# Exploring mutations in a nanobody against ribonuclease VapC

The target is ribonuclease VapC from Actinomycetota: MGCHADSSWLIALLDSEDLHHAEAVTQFERLGIAPAISALSLCELLSSFEIRRREKLRRLSEAFEPVIPVDAEIAARGAEIRVEHRLSLGDAIIIASALIHDTELLTFDKKMQNVFERLK

The starting binder is this nanobody, numbered sequentially along its chain: DVQLVESGGGLVQPGGSLRLSCAASGRDSRKPQNGWFRQAPGKEREFVVAILGGVPQEDAVSLEGRFTISRDNAKNTVYLQINSLRPEDTAVYYCASGNKYNFFRPVRESDFDYWGQGTLVTVSS

Co-folded model of the target and the binder:
Amino acid sequence: MGCHADSSWLIALLDSEDLHHAEAVTQFERLGIAPAISALSLCELLSSFEIRRREKLRRLSEAFEPVIPVDAEIAARGAEIRVEHRLSLGDAIIIASALIHDTELLTFDKKMQNVFERLK
Amino acid sequence: DVQLVESGGGLVQPGGSLRLSCAASGRDSRKPQNGWFRQAPGKEREFVVAILGGVPQEDAVSLEGRFTISRDNAKNTVYLQINSLRPEDTAVYYCASGNKYNFFRPVRESDFDYWGQGTLVTVSS
Repeated sequence: MGCHADSSWLIALLDSEDLHHAEAVTQFERLGIAPAISALSLCELLSSFEIRRREKLRRLSEAFEPVIPVDAEIAARGAEIRVEHRLSLGDAIIIASALIHDTELLTFDKKMQNVFERLK
Repeated sequence: DVQLVESGGGLVQPGGSLRLSCAASGRDSRKPQNGWFRQAPGKEREFVVAILGGVPQEDAVSLEGRFTISRDNAKNTVYLQINSLRPEDTAVYYCASGNKYNFFRPVRESDFDYWGQGTLVTVSS
């Protein structure tokens, strides 16, 4: 069973000054392979750049494979999760993506972790 | 401690290519960020390209993608592939490594704690 990371985990890994950086690095090293990520997380991360956004996309896509698209199945499951658990659209979609792809969720968001654990 | 040794410099003609190597050794020598800088005669040292462990590199915009960094973890060695060489690329090239990095901002010299001695690349006309 592989892993699926959210934006909070990716930010923690990619910023050496993030509060959760040491823990993210330990988890990453323990995995032995890069976790999957949602295309939605790419949108969130790339939004922080004003220039060279396509190059940043390429670099992230090479490091974190697969990049999972948000298809209709994930969207439908995300809608159920969002309503039932009162989550943001983004959080619900990422949880749905992890569940549908039979992965464990890597996140530092406590609410996302709790909801994922209840549903897996 | 960490020691970095560059190799592969030399004389090359314009339009040519060159591959530099940076071998790391010493206790705790594997660092998450590796980078290349260069210093032309009479100029300040400038950033060329960097790589974060499992995250792709960033390069200086002015270099137009002609410089590619790669890493061989088994050999603990970082490489710089320089293509389409121009006379303005003549410089001493330094490899660097460090623990500080941030994908979301430009790479800074202060992100690197360890530096090699440099290797000279000369592009003749």

All structures and binding outcomes here are computed, and none has been checked by experiment.

## Variant 1

Q: Is predicted complex formation favoured or disfavoured by D59T, Y101R and F104Y?

A: Strongly disfavoured, so the starting design remains the baseline. In that design, D59 in CDR2 forms a salt bridge with target R52. In CDR3, Y101 rests against target L14, S16 and H21, and F104 nestles among target I11, L14, L45 and F49. Losing a charge pair and bringing polar groups to oily surfaces could both hurt, but the variant has no reliable modelled placement to examine.

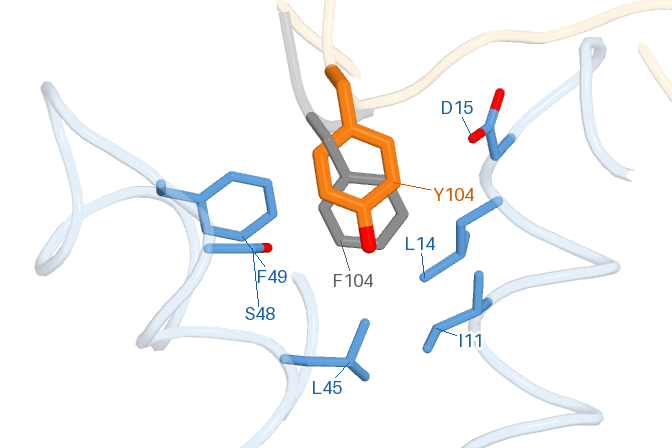
F104Y near target I11, L14, L45 and F49, with the old side chain gray, the new one orange and target residues blue. Only one of the repeated predictions is pictured each time, with dashes for its possible hydrogen bonds; the text goes by what most predictions agree on, which may be fewer bonds.

## Variant 2

Q: Do K100E and N102R in CDR3 sacrifice predicted binding strength?

A: Yes, a great deal, and the baseline stands. K100 only grazes target S16, while N102 hydrogen-bonds to target D15. Arginine might seem a natural partner for aspartate, but its length may not suit this spot. With two mutations and no trustworthy docking, the cause stays open.

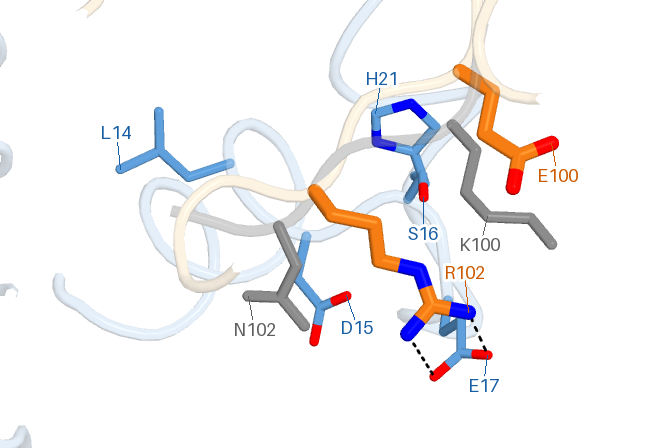
N102R and K100E near target D15, S16 and E17.

## Variant 3

Q: Does G54F in CDR2 leave predicted binding intact?

A: Yes, and it improves it, so G54F enters the baseline. Glycine makes no lasting contact, whereas phenylalanine reaches target L13, F28, A63 and F64. Covering this hydrophobic patch probably explains the gain. Nearby, binder P56 picks up target E62, and binder Q57 loses a backbone hydrogen bond to target R59.

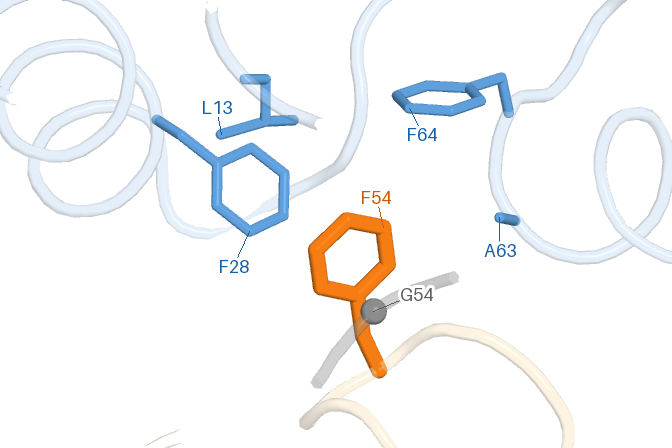
G54F with target L13, F28, A63 and F64.

## Variant 4

Q: Should I expect Y101T to leave binding intact, or change it?

A: Expect a change for the worse, and keep the baseline. Threonine preserves the backbone hydrogen bonds to target S16. It gives up the ring's contacts with target L14, S16 and H21, along with tyrosine's hydrogen bond to H21. Binder P56 also loses target R59 and E62. The backbone bonds alone seem insufficient here.

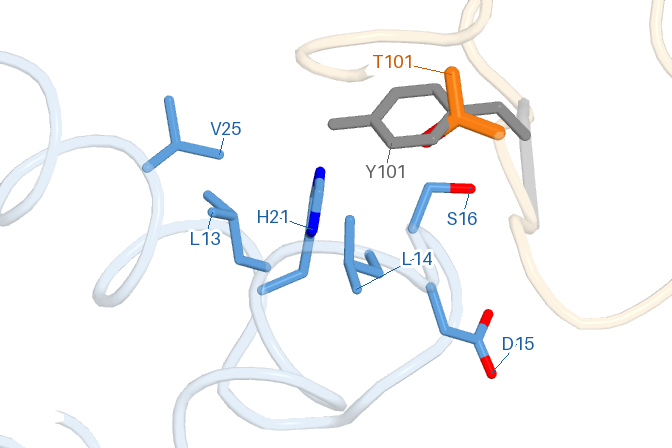
Y101T beside target L14, S16 and H21.

## Variant 5

Q: How would predicted binding shift if the binder took on E58D, N102Y and F103L?

A: It would likely weaken sharply, so the baseline stays. E58 in CDR2 pairs with target K56 and R59, N102 bonds to target D15, and F103 in CDR3 lies against target L14, F49, K56, R59 and L60. A shorter acid, a bulkier neighbour for D15 and a lost ring are all suspects, but the modelled complex is too uncertain to separate them.

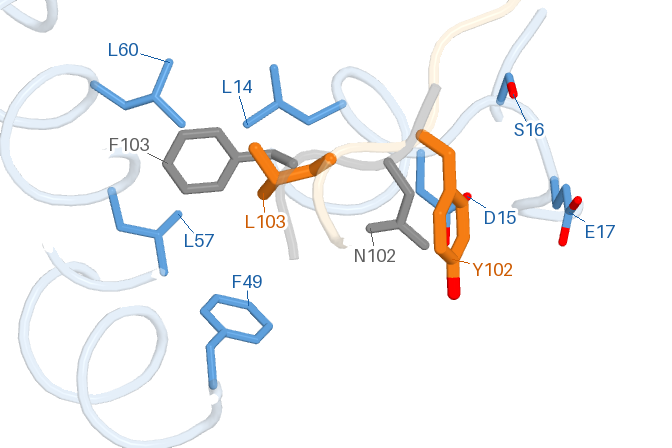
F103L and N102Y near target L14, D15, F49 and L60.

## Variant 6

Q: Do F54E, N99T and Y101T favour or disfavour the modelled complex?

A: They disfavour it, and are dropped. Glutamate at 54 abandons the hydrophobic patch, as might be expected of a charged group, and T101 again lacks the ring's contacts. In CDR3, position 99 trades a faint touch on target S16 for faint ones on H21 and V25. The binder shifts, bringing its P32 against target V25 and E29 and its L52 against target L13, evidently without making up the loss.

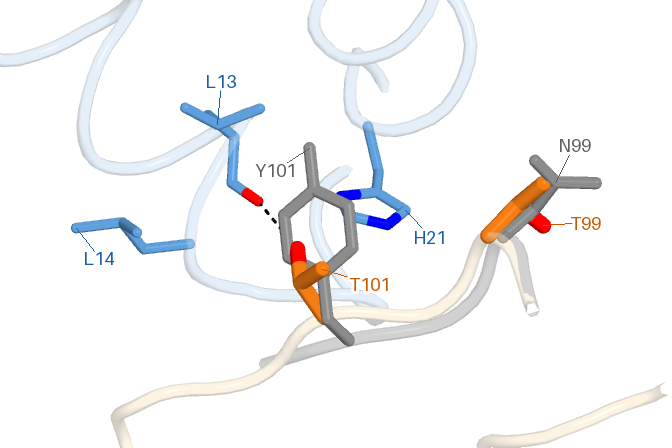
Y101T and N99T near target L13, L14 and H21, with the old binder laid onto the new pose.

## Variant 7

Q: Is predicted strength sacrificed by Q57Y, D59Q and F104Y?

A: Yes, it falls, leaving the baseline unchanged. Position 57 in CDR2 just brushes target R59 either way. Neutral Q59 loses the salt bridge to target R52. As the binder shifts, Y104 keeps target L14 and F49 but exchanges I11 and L45 for D15. Its hydroxyl may suit that oily pocket poorly, though this mutation is not tested alone.

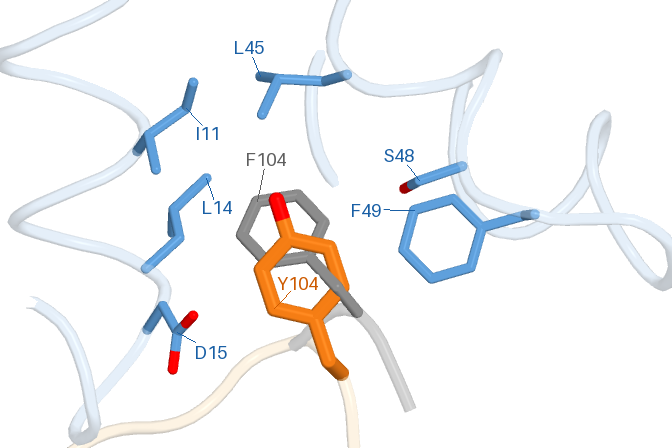
F104Y among target I11, L14, D15, L45 and F49.

## Variant 8

Q: Do S29F and K100R leave predicted binding intact?

A: Yes, and they improve it, so both join the baseline. The contacts do not explain why. Position 29 in CDR1 has no persistent target partner before or after, and R100, like the lysine it replaces, only skims target S16 and E17.

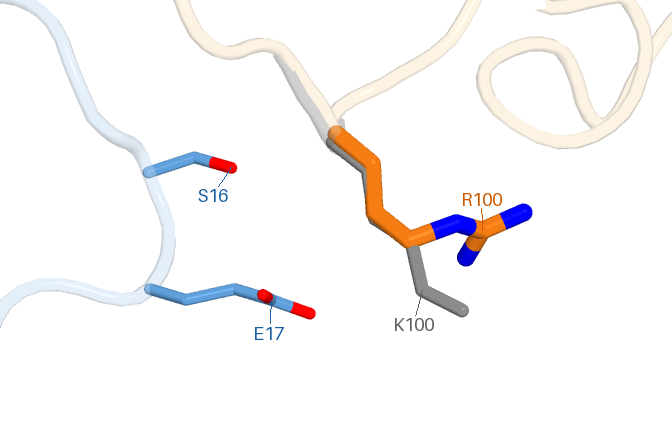
K100R beside target S16 and E17.

## Variant 9

Q: Should I expect P32D, L52I and P56I to change binding?

A: Expect a change for the better, and carry all three forward. Position 32 in CDR1 has no steady contact either way. In CDR2, I52 newly grazes target L14, while I56 keeps target R59 but loses proline's backbone bond to it and its contacts with E62 and A63. Binder F54 swaps target L13 for A34, Q57 gains a backbone bond to target K56, and E58 loses both salt bridges. This mixed exchange offers no clear explanation, though replacing two prolines might let the loops settle differently.

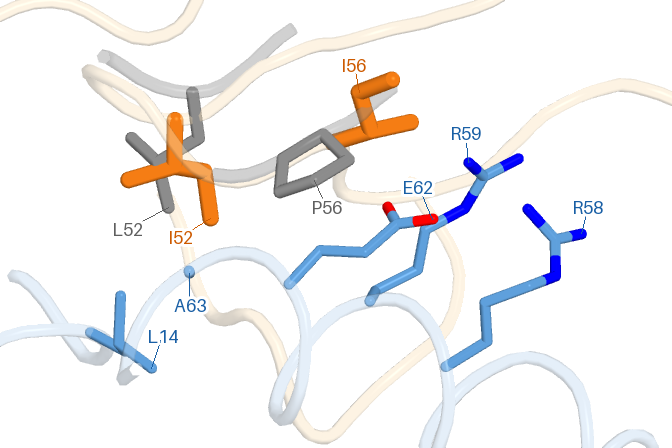
P56I and L52I near target L14, R59, E62 and A63.

## Variant 10

Q: How would predicted binding shift with G53L in CDR2?

A: It would probably strengthen, and this becomes the baseline. Where glycine made no stable contact, leucine meets target L13 and F28, plausibly covering more of the patch beside binder F54. Binder E58 also regains its salt bridge to target R59, and framework L63 reaches target R52, although binder D59 loses its backbone bond to R52.

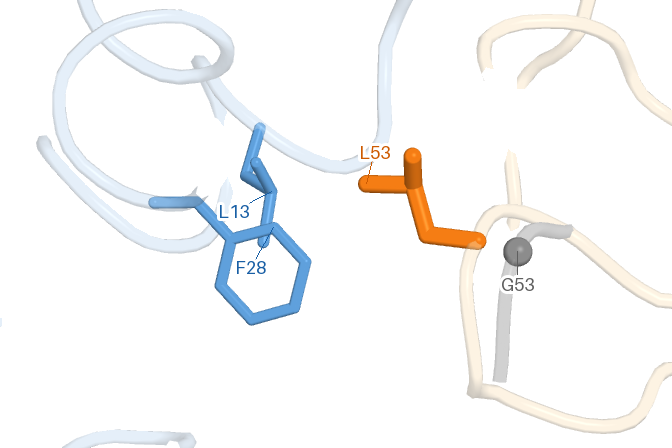
G53L with target L13 and F28.

## Variant 11

Q: Is predicted complex formation favoured or disfavoured by N102D and P106V?

A: Disfavoured, so neither is kept. D102 still touches target D15, but a hydrogen bond gives way to two neighbouring negative charges. Repulsion is the likeliest cause, since position 106 in CDR3 has no lasting contact before or after, although it could affect loop shape. Binder Q57 also loses a hydrogen bond to target K56.

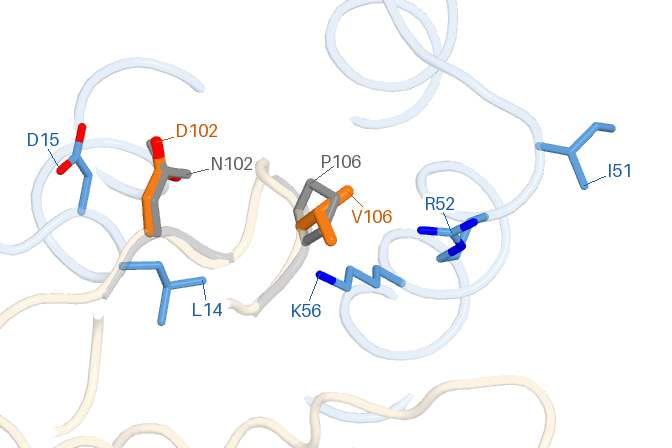
N102D and P106V near target D15, R52 and K56.

## Variant 12

Q: Does Y101W sacrifice predicted binding strength?

A: Yes, severely, and the baseline holds. Tryptophan retains the contacts with target L14, S16 and H21 and the backbone bonds to S16. Missing are the hydrogen bond to H21 and binder V55's contact with target F64. Threonine lost that bond at a smaller cost in an earlier baseline, so the larger ring may also fit awkwardly.

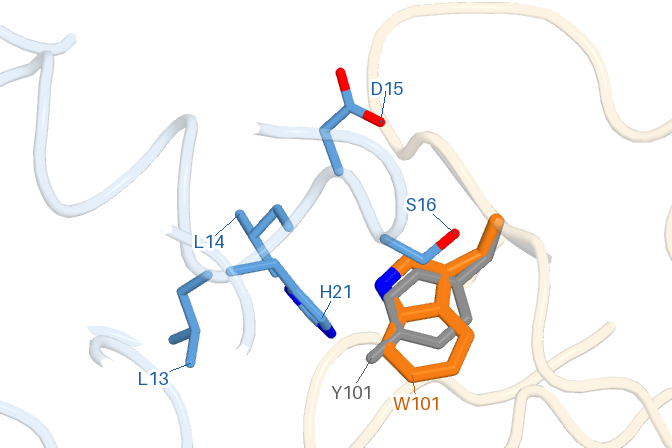
Y101W beside target L14, S16 and H21.

## Variant 13

Q: Do I56D and E58W leave predicted binding intact?

A: No, they impair it and are discarded. D56 hardly reaches target R59 despite its opposite charge, whereas isoleucine lay against it. W58 touches R59 but cannot replace glutamate's salt bridges to target R58 and R59. Binder V55 and L63 also lose target F64 and R52, respectively, suggesting a wider loosening.

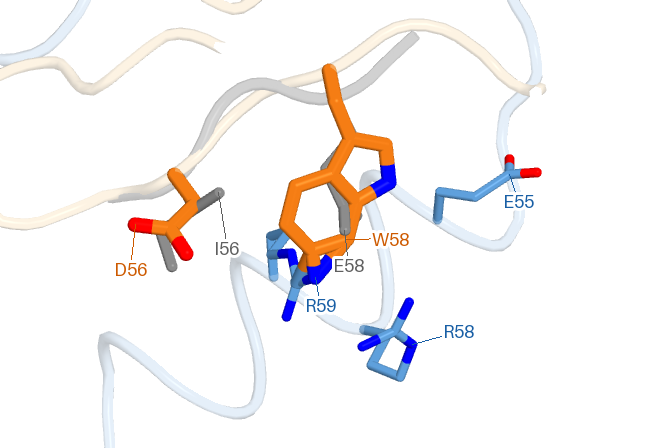
E58W and I56D near target E55, R58 and R59.

## Variant 14

Q: Should I expect E58W and Y101I to leave binding intact, or change it?

A: Expect a large change for the worse, and keep the baseline. W58 exchanges the salt bridges for contact with target K56, and I101 retains only its backbone bonds to target S16. Binder F54 loses target A34, A63 and F64. New backbone bonds from binder Q57 and D59 to target R59 and R52 apparently cannot compensate.

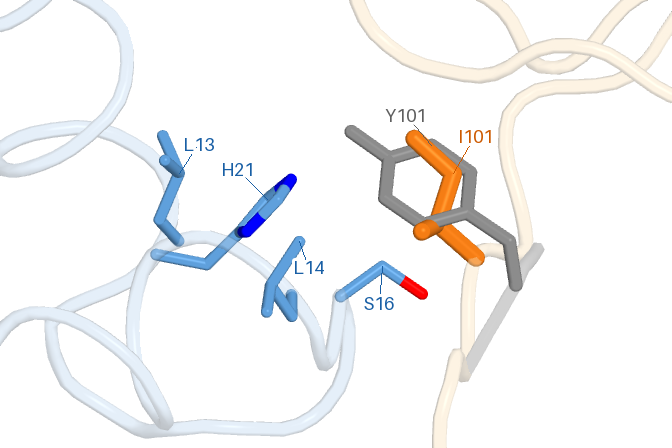
Y101I near target L14, S16 and H21.

## Variant 15

Q: How would predicted binding shift with Y101S, F104P and R105N in CDR3?

A: It would likely weaken drastically, so the baseline remains. R105 has no steady target partner, but the other mutations remove the ring beside target H21 and the ring among target I11, L14, L45 and F49. Those losses are plausible causes, although no dependable complex emerges to confirm them.

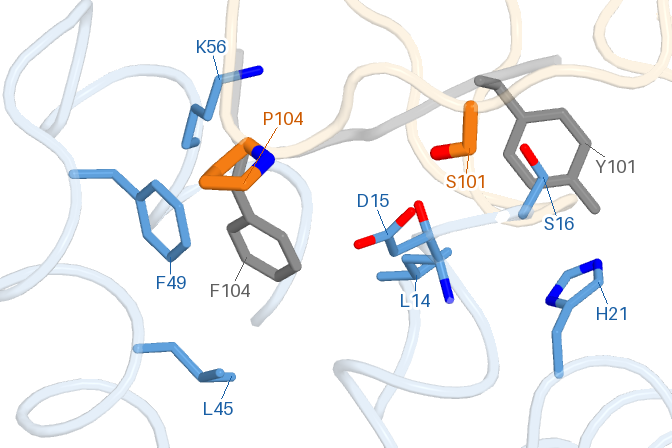
F104P and Y101S near target L14, H21, L45 and F49, with the variant laid onto the earlier design's pose.

## What this target wants

The best design is variant 10, predicted to bind far better than the start. It carries S29F, P32D, L52I, G53L, G54F, P56I and K100R.

Its sequence is: DVQLVESGGGLVQPGGSLRLSCAASGRDFRKDQNGWFRQAPGKEREFVVAIILFVIQEDAVSLEGRFTISRDNAKNTVYLQINSLRPEDTAVYYCASGNRYNFFRPVRESDFDYWGQGTLVTVSS

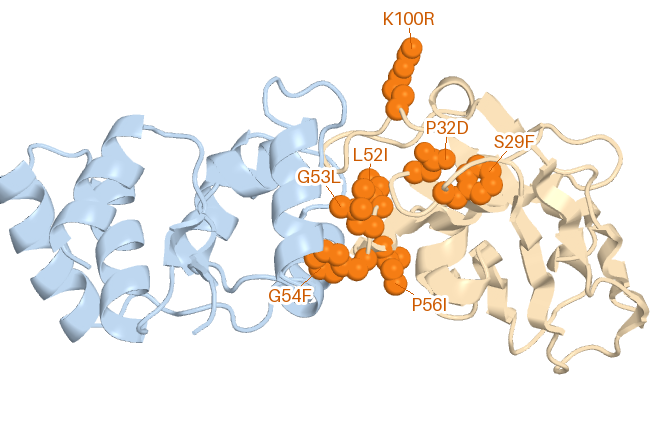
The final complex, with the target pale blue, the binder pale orange and side chains that differ from the start as orange spheres.

The predictions favour hydrophobic side chains at binder positions 53 and 54, covering target L13, F28, A34, A63 and F64 between them. Leucine and phenylalanine each help there as single mutations.

In CDR3, they favour keeping tyrosine at 101, whose ring and hydrogen bond suit target H21. Both smaller threonine and larger tryptophan fare worse. Evidence from combined mutations also supports neutral, hydrogen-bonding N102 beside target D15, and F103 and F104 on the oily surface around target L14. Acidic binder E58 and D59 complement target R58, R59 and R52, though neither is tested alone and one improvement comes despite losing E58's salt bridges.

The predictions argue against replacing Y101 and, more tentatively, against putting a charge on the hydrophobic patch, an acid beside target D15 or a polar group in the pocket that holds binder F104.